Nanobody design against a PqqD family protein

The surface covered by the binder lay on a PqqD family protein from an unclassified Microbacterium. It combined the exposed edge of a strand with neighbouring helices, where hydrophobic side chains sat among polar and charged ones. The binder, a nanobody, reached it mainly through its CDR1 and CDR3 loops.

Target sequence: MTAGFRVTDRVGVIDEGEVLYAATLPRGPIVVLEGTAALVWREACSGPADTLVERITPLVDAGSIDIAGSVTTFMEDLVARGLLERT

Starting nanobody: QVQLVESGGGLVQAGDSLTLSCAASGRTLLISTMGWFRQHPGKEREFVASINLSSKKTYYADSVKGRFTISRDDVKNMVYLQMNSLKPEDTAVYYCAATLYSITPPREEDYDYWGQGTQVTVSS

Predicted starting complex, target first:
């Protein structure tokens, strides 16, 4: 059984490759995701949650930064803002 | 958890320069924007400057444009505020702040992480 994330029903997304824009419609603020943030969003929405950190890790050069913790905090905030929801 | 630690505050004379530093540590991979706010005695905090860590775009409050410069050292994970031509009215506690999102310009309520503040006092 695979848990994941999906874009919340009232949220519009424009993915322009280098940059991803998301907003709660019709009048929520536009959130701009660039670089690693856009990468994490795309991976979260296109694959299982339990492999998300594993899939992100080879794609970033984080040095000693806690990748797993950073991704977890970011995903929690995206859900709290109502942009993504857990499936 | 992101921790922000300011340094570089102190007592200076009007006309002097001072550089504030902010060190970010912890879960910093996805921080989008860092900035500075200040709080004058008895007043609400006000925006000073911010920098988007990806685009390097900077924003300044009108009261500091031309005198203050915000910059980033990506290798050291540091943000600096160079304050030139300081005036007594620049006296305040200066706070470093960070947020996960590029909302331009971010309001105070958009910032998720805050430092403890560093005192800057400018005597006439």
């Amino acid at each position: 059984m695979t848990a994941g994330f999906r874009v919340t029903d009232r949220v519009g997304v424009i993915d322009e490759g280098e940059v991803l824009y998301a907003a709660t419609l019709p009048r929520g603020p536009i959130v701009v995701l660039e670089g690693t943030a856009a990468l994490v969003w795309r991976e979260a929405c296109s694959g299982p949650a339990d492999t998300l950190v594993e899939r992100i890790t080879p794609l970033v050069d984080a040095g000693s930064i806690d990748i797993a913790g950073s991704v977890t905090t970011f995903m929690e905030d995206l859900v709290a803002r109502g942009l993504l929801e857990r499936t | 958890q992101v921790q922000l630690v300011e340094s570089g505050g102190g007592l200076v004379q009007a006309g002097d320069s001072l550089t504030l530093s902010c060190a970010a540590s912890g879960r910093t991979l996805l921080i989008s924007t860092m900035g500075w706010f200040r709080q004058h005695p008895g007043k609400e905090r006000e925006f000073v400057a911010s920098i988007n860590l990806s685009s390097k775009k900077t924003y300044y409050a009108d009261s500091v444009k031309g005198r203050f410069t915000i910059s980033r050292d990506d290798v050291k994970n540091m943000v600096y505020l160079q304050m030139n031509s300081l005036k007594p009215e620049d006296t305040a506690v200066y706070y470093c702040a960070a947020t996960l999102y590029s909302i331009t310009p971010p309001r105070e309520e958009d910032y998720d992480y805050w430092g403890q503040g560093t005192q800057v006092t400018v005597s006439s």

Residues are numbered sequentially along each chain, not by an antibody scheme. All structures and effects on binding were computed, so they are plausible estimates rather than measurements. Each round made replacements in the working design, the best binder so far, and was compared with it.

Round 1. With L29W in CDR1, the binder was predicted to underperform the working design. Leu29 had rested against the target's Thr36, Ile67 and Ser70, with a backbone hydrogen bond to Ser70. The tryptophan variant could not be placed reliably, perhaps because its rings were too bulky for the site. Leucine stayed.

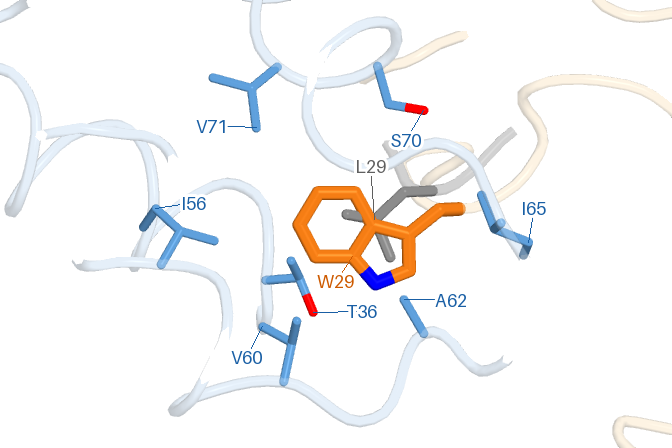
L29W (old side chain gray, new orange) near the target's Thr36, Val60, Ala62 and Ser70 (blue). Only one of the repeated predictions is pictured each time, with dashes for its possible hydrogen bonds; the description keeps to bonds found in a majority of the models.

Round 2. For Y101L in CDR3, the predicted outcome was essentially unchanged affinity. Tyr101 had touched the target's Val31, Leu33, Phe74, Leu78 and Arg81 and hydrogen-bonded to Asp77. Leucine gave up Leu33 and Asp77 but kept the rest, which apparently sufficed in this design. Tyrosine was retained.

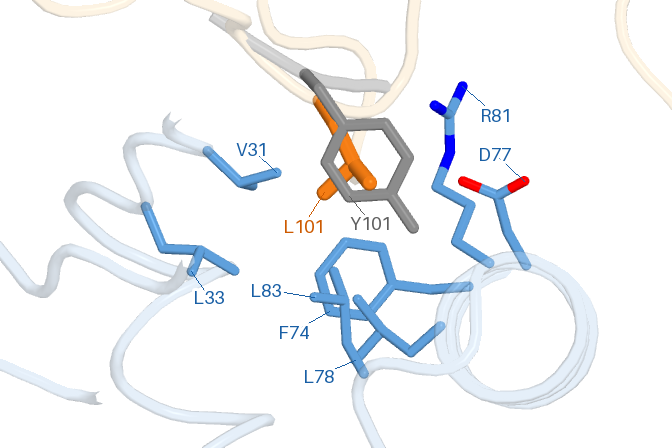
Y101L among the target's Val31, Leu33, Phe74, Asp77, Leu78 and Arg81.

Round 3. Making R27D in CDR1 left predicted binding about the same. Like arginine, aspartate lay against the target's Gly69 and Ser70 and hydrogen-bonded to Thr73. It brought a negative charge near the target's Asp66, a cost possibly offset by new backbone hydrogen bonds from binder Gln1 to Thr73 and binder Thr28 to Ser70. Arginine stayed.

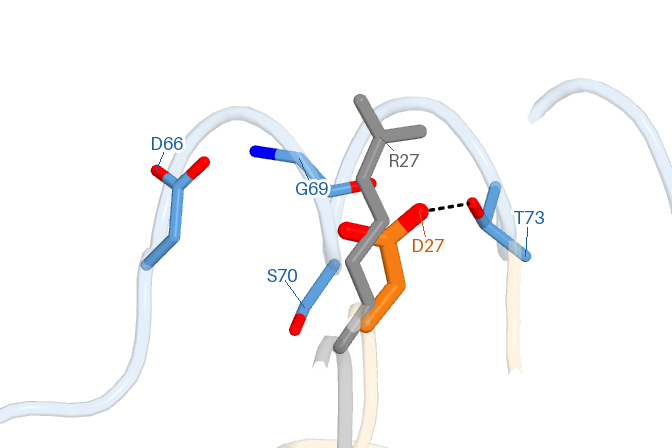
R27D beside the target's Asp66, Gly69, Ser70 and Thr73.

Round 4. When L100Y was introduced into CDR3, modelled binding improved. Both side chains contacted the target's Phe74 and Asp77, but a flat aromatic ring may have covered this helix surface better. Elsewhere, binder Leu30 reached the target's Val40, and binder Asp110 gained a salt bridge and a backbone hydrogen bond to Arg81. Tyr100 entered the working design.

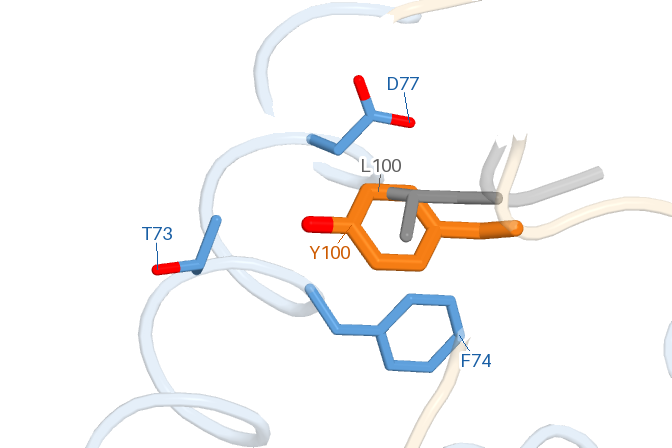
L100Y beside the target's Thr73, Phe74 and Asp77.

Round 5. Assessed with Y100Q, the binder fell far below the working design in predicted binding. No dependable bound structure emerged. Flexible, polar glutamine was presumably a poor substitute for a ring against the target's Phe74, and it was discarded.

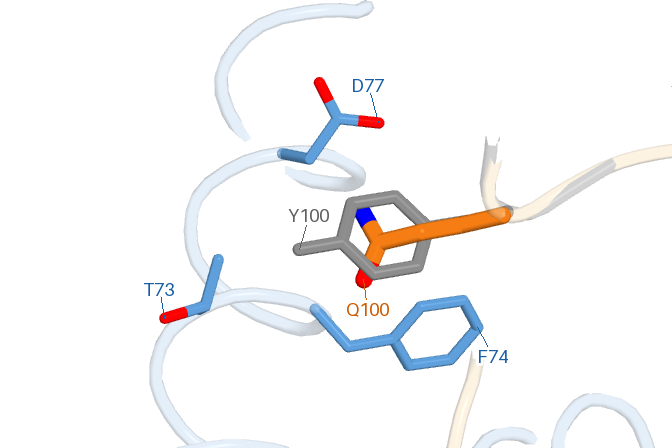
Y100Q with the target's Thr73, Phe74 and Asp77.

Round 6. For D110M in CDR3, the prediction was a gain of affinity. Methionine surrendered the salt bridge to the target's Arg81, but kept the backbone hydrogen bond and lay against that residue. Arginine has a nonpolar stem, and covering it may have been worth more than a charge pair competing with water. Met110 was carried forward.

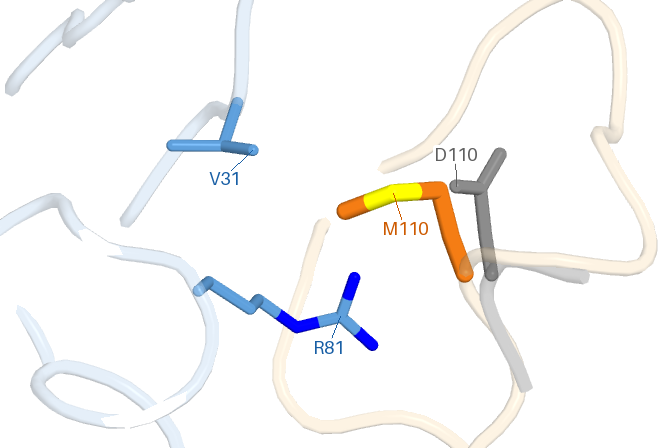
D110M near the target's Val31 and Arg81.

Round 7. Making L29I and L30D together severely compromised predicted binding. Binder Leu30 had nestled among the target's Thr36, Ala37, Val40, Ser70, Val71 and Phe74, and the variant had no trustworthy placement. Burying a charge in that largely hydrophobic pocket was a likely cause, although the pair could not separate the two effects. Both leucines stayed.

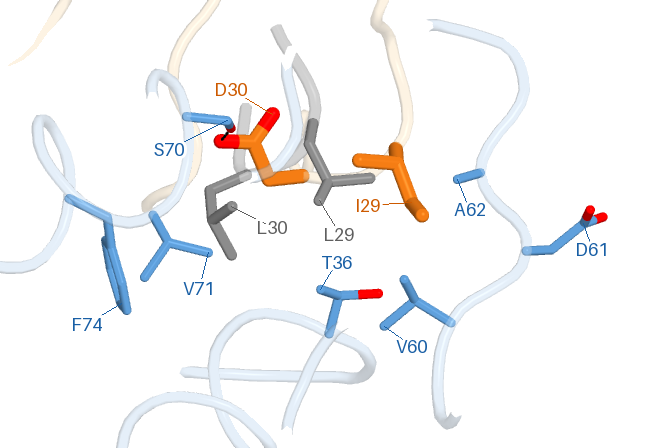
L29I and L30D near the target's Thr36, Val60, Ala62, Ser70, Val71 and Phe74.

Round 8. When Y100K and Y101T were introduced together, modelled binding weakened greatly. Both rings that had met the target's Phe74 were gone, and the binding position became uncertain. Long, charged lysine and small threonine probably could not cover the same surface, but their separate costs were unknown. Neither was kept.

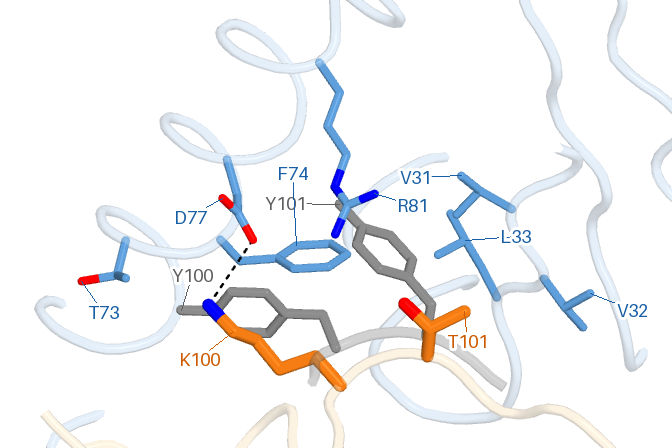
Y100K and Y101T near the target's Val31, Leu33, Phe74, Asp77 and Arg81.

Round 9. With S102P in CDR3, the binder was expected to perform far worse than the working design. Ser102 had formed a backbone-to-backbone hydrogen bond with Val32 on the target's strand. Proline still touched Val32 but lost the bond, plausibly because it has no backbone NH to donate. Binder Met110 also stopped packing against Arg81. Serine remained.

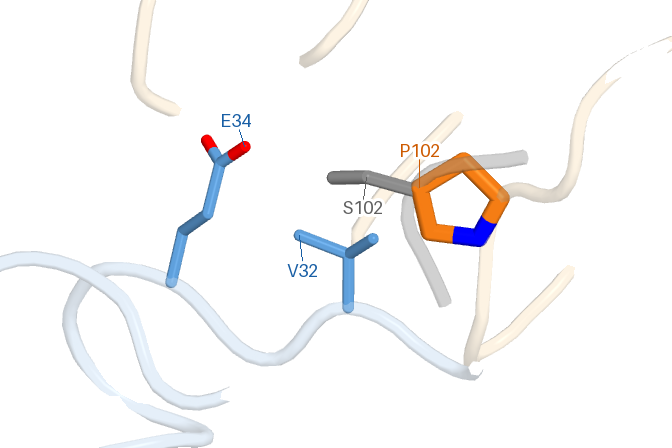
S102P beside the target's Val32 and Glu34.

Round 10. Y101L was tried again, now alongside Tyr100 and Met110, and the predicted outcome was a large loss of affinity. Leucine kept the target's Val31, Leu33, Leu78 and Arg81 but lost Phe74 and the hydrogen bond to Asp77. That bond had also vanished in round 2, so it could not alone explain the difference. Tolerance evidently depended on the surrounding design, and tyrosine stayed.

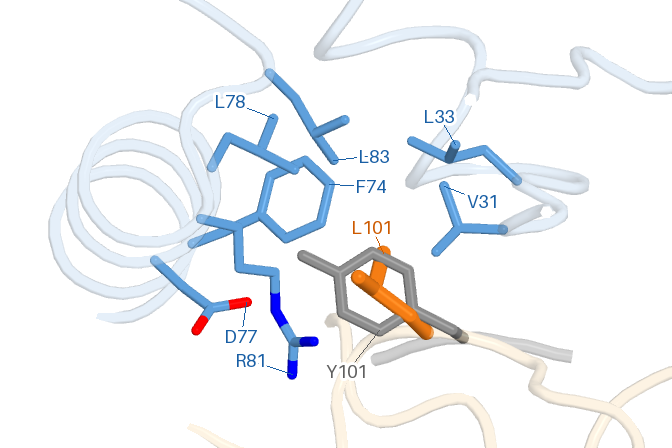
Y101L with the target's Val31, Leu33, Phe74, Asp77, Leu78 and Arg81.

Round 11. Making Y101Q badly compromised predicted binding. Of tyrosine's target partners, glutamine kept only Val31. Binder Tyr100 picked up Leu33 and a hydrogen bond to Asp77, while Met110 lost hold of Arg81. A polar group without the ring seemed unable to occupy this site, and the replacement was dropped.

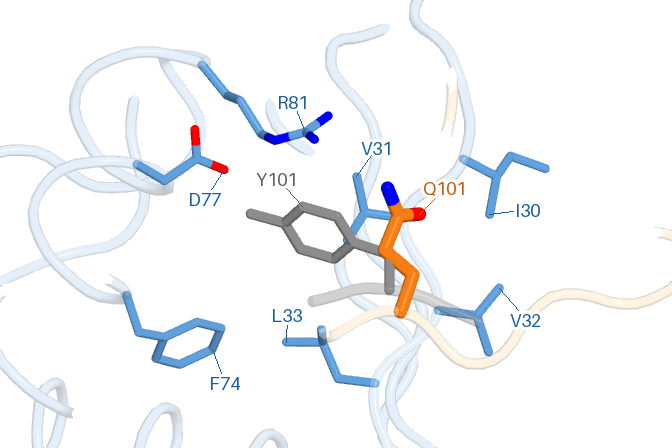
Y101Q near the target's Val31, Leu33, Phe74, Asp77 and Arg81.

Round 12. When N52R in CDR2 and I103N in CDR3 were introduced together, modelled binding improved. Asn52 had hydrogen-bonded to the target's Glu34, which arginine only grazed. Ile103 had made no lasting contact, whereas asparagine hydrogen-bonded to the target backbone at Ile30 and Val32 and lay against Val31 and Val32. Binder Tyr101 gained a hydrogen bond to Arg81 but left Phe74, and Met110 lost its packing on Arg81. An amide suits exposed backbone, making Asn103 a plausible contributor, but neither replacement was tested alone. Both were carried forward.

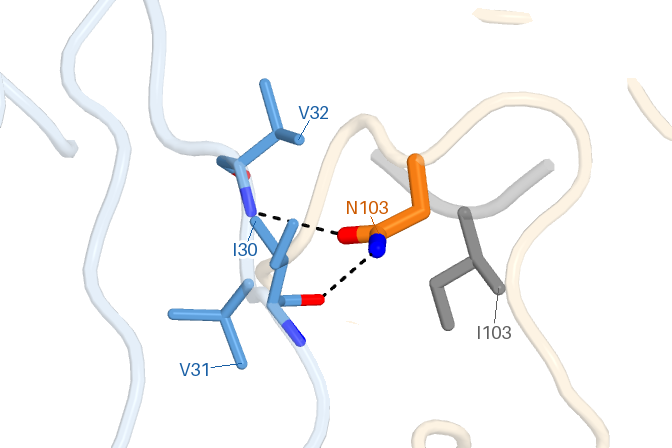
I103N beside the target's Ile30, Val31 and Val32.

Round 13. Assessed with L29N, the binder was predicted to trail the working design by a wide margin. Asparagine hydrogen-bonded to the target's Ser70 and touched Ser64, but abandoned Ile67, while binder Leu30 lost Ala37. The new polar bond apparently could not repay the lost hydrophobic contact, so leucine was kept.

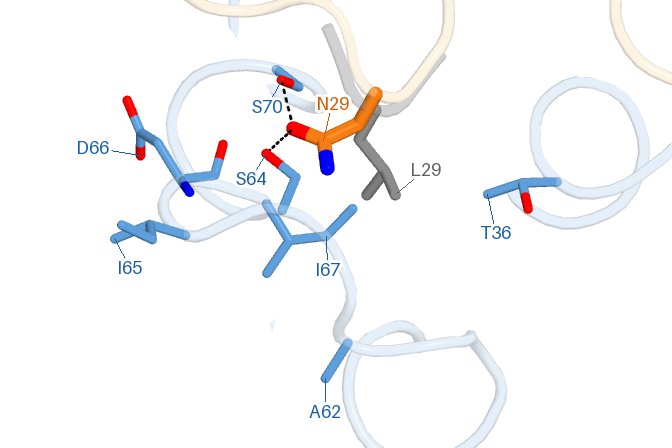
L29N near the target's Ser64, Ile67 and Ser70.

Round 14. For the reversion Y100L, the prediction was a steep loss of affinity. Leucine still met the target's Phe74 and Asp77, but binder Tyr101 lost its hydrogen bond to Arg81, and Asn103 lost Ile30 and Val31. As in round 4, the ring seemed to help position other parts of CDR3. Tyr100 stayed.

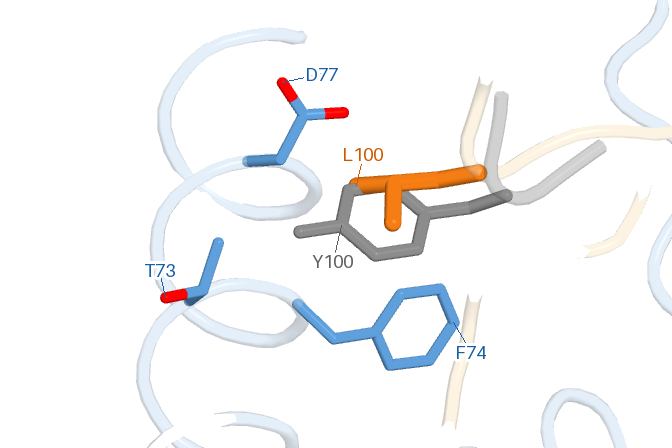
Y100L against the target's Thr73, Phe74 and Asp77.

Round 15. Making L30F and R52G together compromised predicted binding. Phenylalanine occupied much the same target pocket as leucine, adding Val60 and losing Ala37, while glycine gave up the faint contact with Glu34. Binder Tyr101 also lost its hydrogen bond to Arg81. Either a crowded pocket or a looser CDR2 could have been responsible, and neither replacement was adopted.

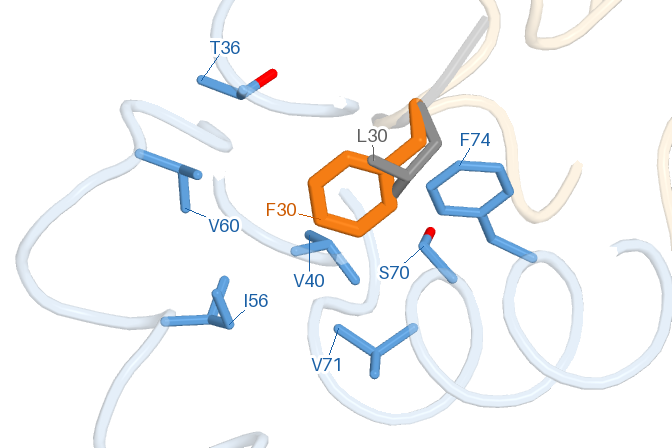
L30F among the target's Thr36, Val40, Val60, Ser70, Val71 and Phe74.

Round 16. When L29I was introduced alone, modelled binding weakened. Isoleucine kept the target's Ser70 but exchanged Ile67 for Val60, Ala62 and Ile65. Since it matches leucine in size and hydrophobicity, its branching near the backbone probably mattered. The loss was milder than in round 7, suggesting that Asp30 had added harm there, though the backgrounds differed. Leucine remained.

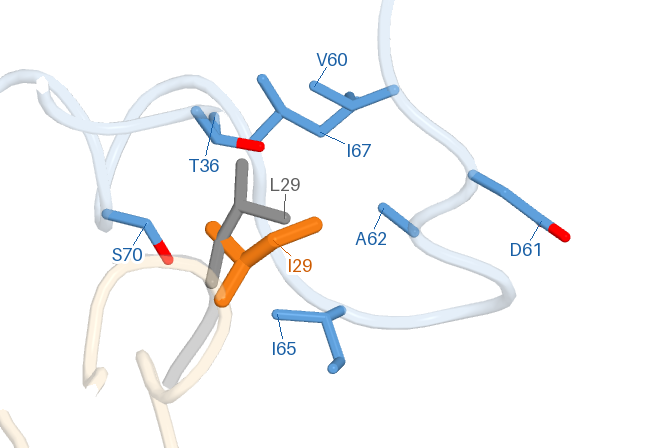
L29I near the target's Val60, Ala62, Ile65, Ile67 and Ser70.

The best design was that of round 12, carrying N52R, L100Y, I103N and D110M. It had a confidently modelled interface and was predicted to bind far better than the starting nanobody.

Final nanobody: QVQLVESGGGLVQAGDSLTLSCAASGRTLLISTMGWFRQHPGKEREFVASIRLSSKKTYYADSVKGRFTISRDDVKNMVYLQMNSLKPEDTAVYYCAATYYSNTPPREEMYDYWGQGTQVTVSS

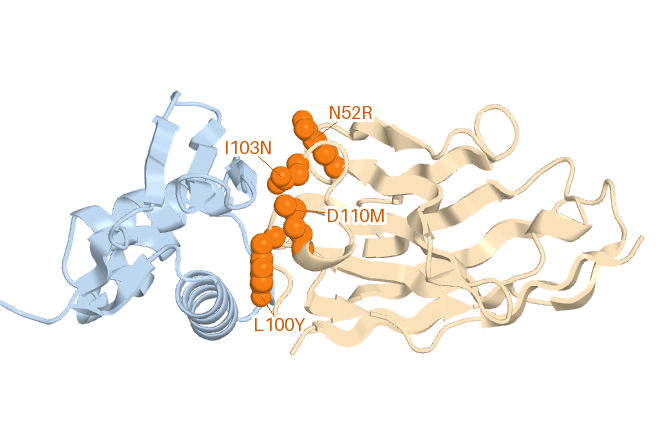
The whole final complex, with the target pale blue, the binder pale orange and side chains differing from the start as orange spheres.

On the target's helices, the predictions favored leucine at binder position 29, against Ile67 and Ser70, and at position 30, in the pocket lined by Val40, Val71 and Phe74. They also favored tyrosine at 100, over Phe74 and Asp77, and at 101, where it spanned strand and helix and hydrogen-bonded to Asp77 and Arg81. Along the target's strand, they favored an available backbone NH at binder position 102 and, less certainly, a small amide at 103, introduced together with Arg52. Methionine was preferred to aspartate at 110, while position 27 accepted either charge.

The changes to avoid, by these predictions, were bulkier, polar or differently branched residues at 29, loss of either tyrosine ring, proline at 102 and probably a charge at 30.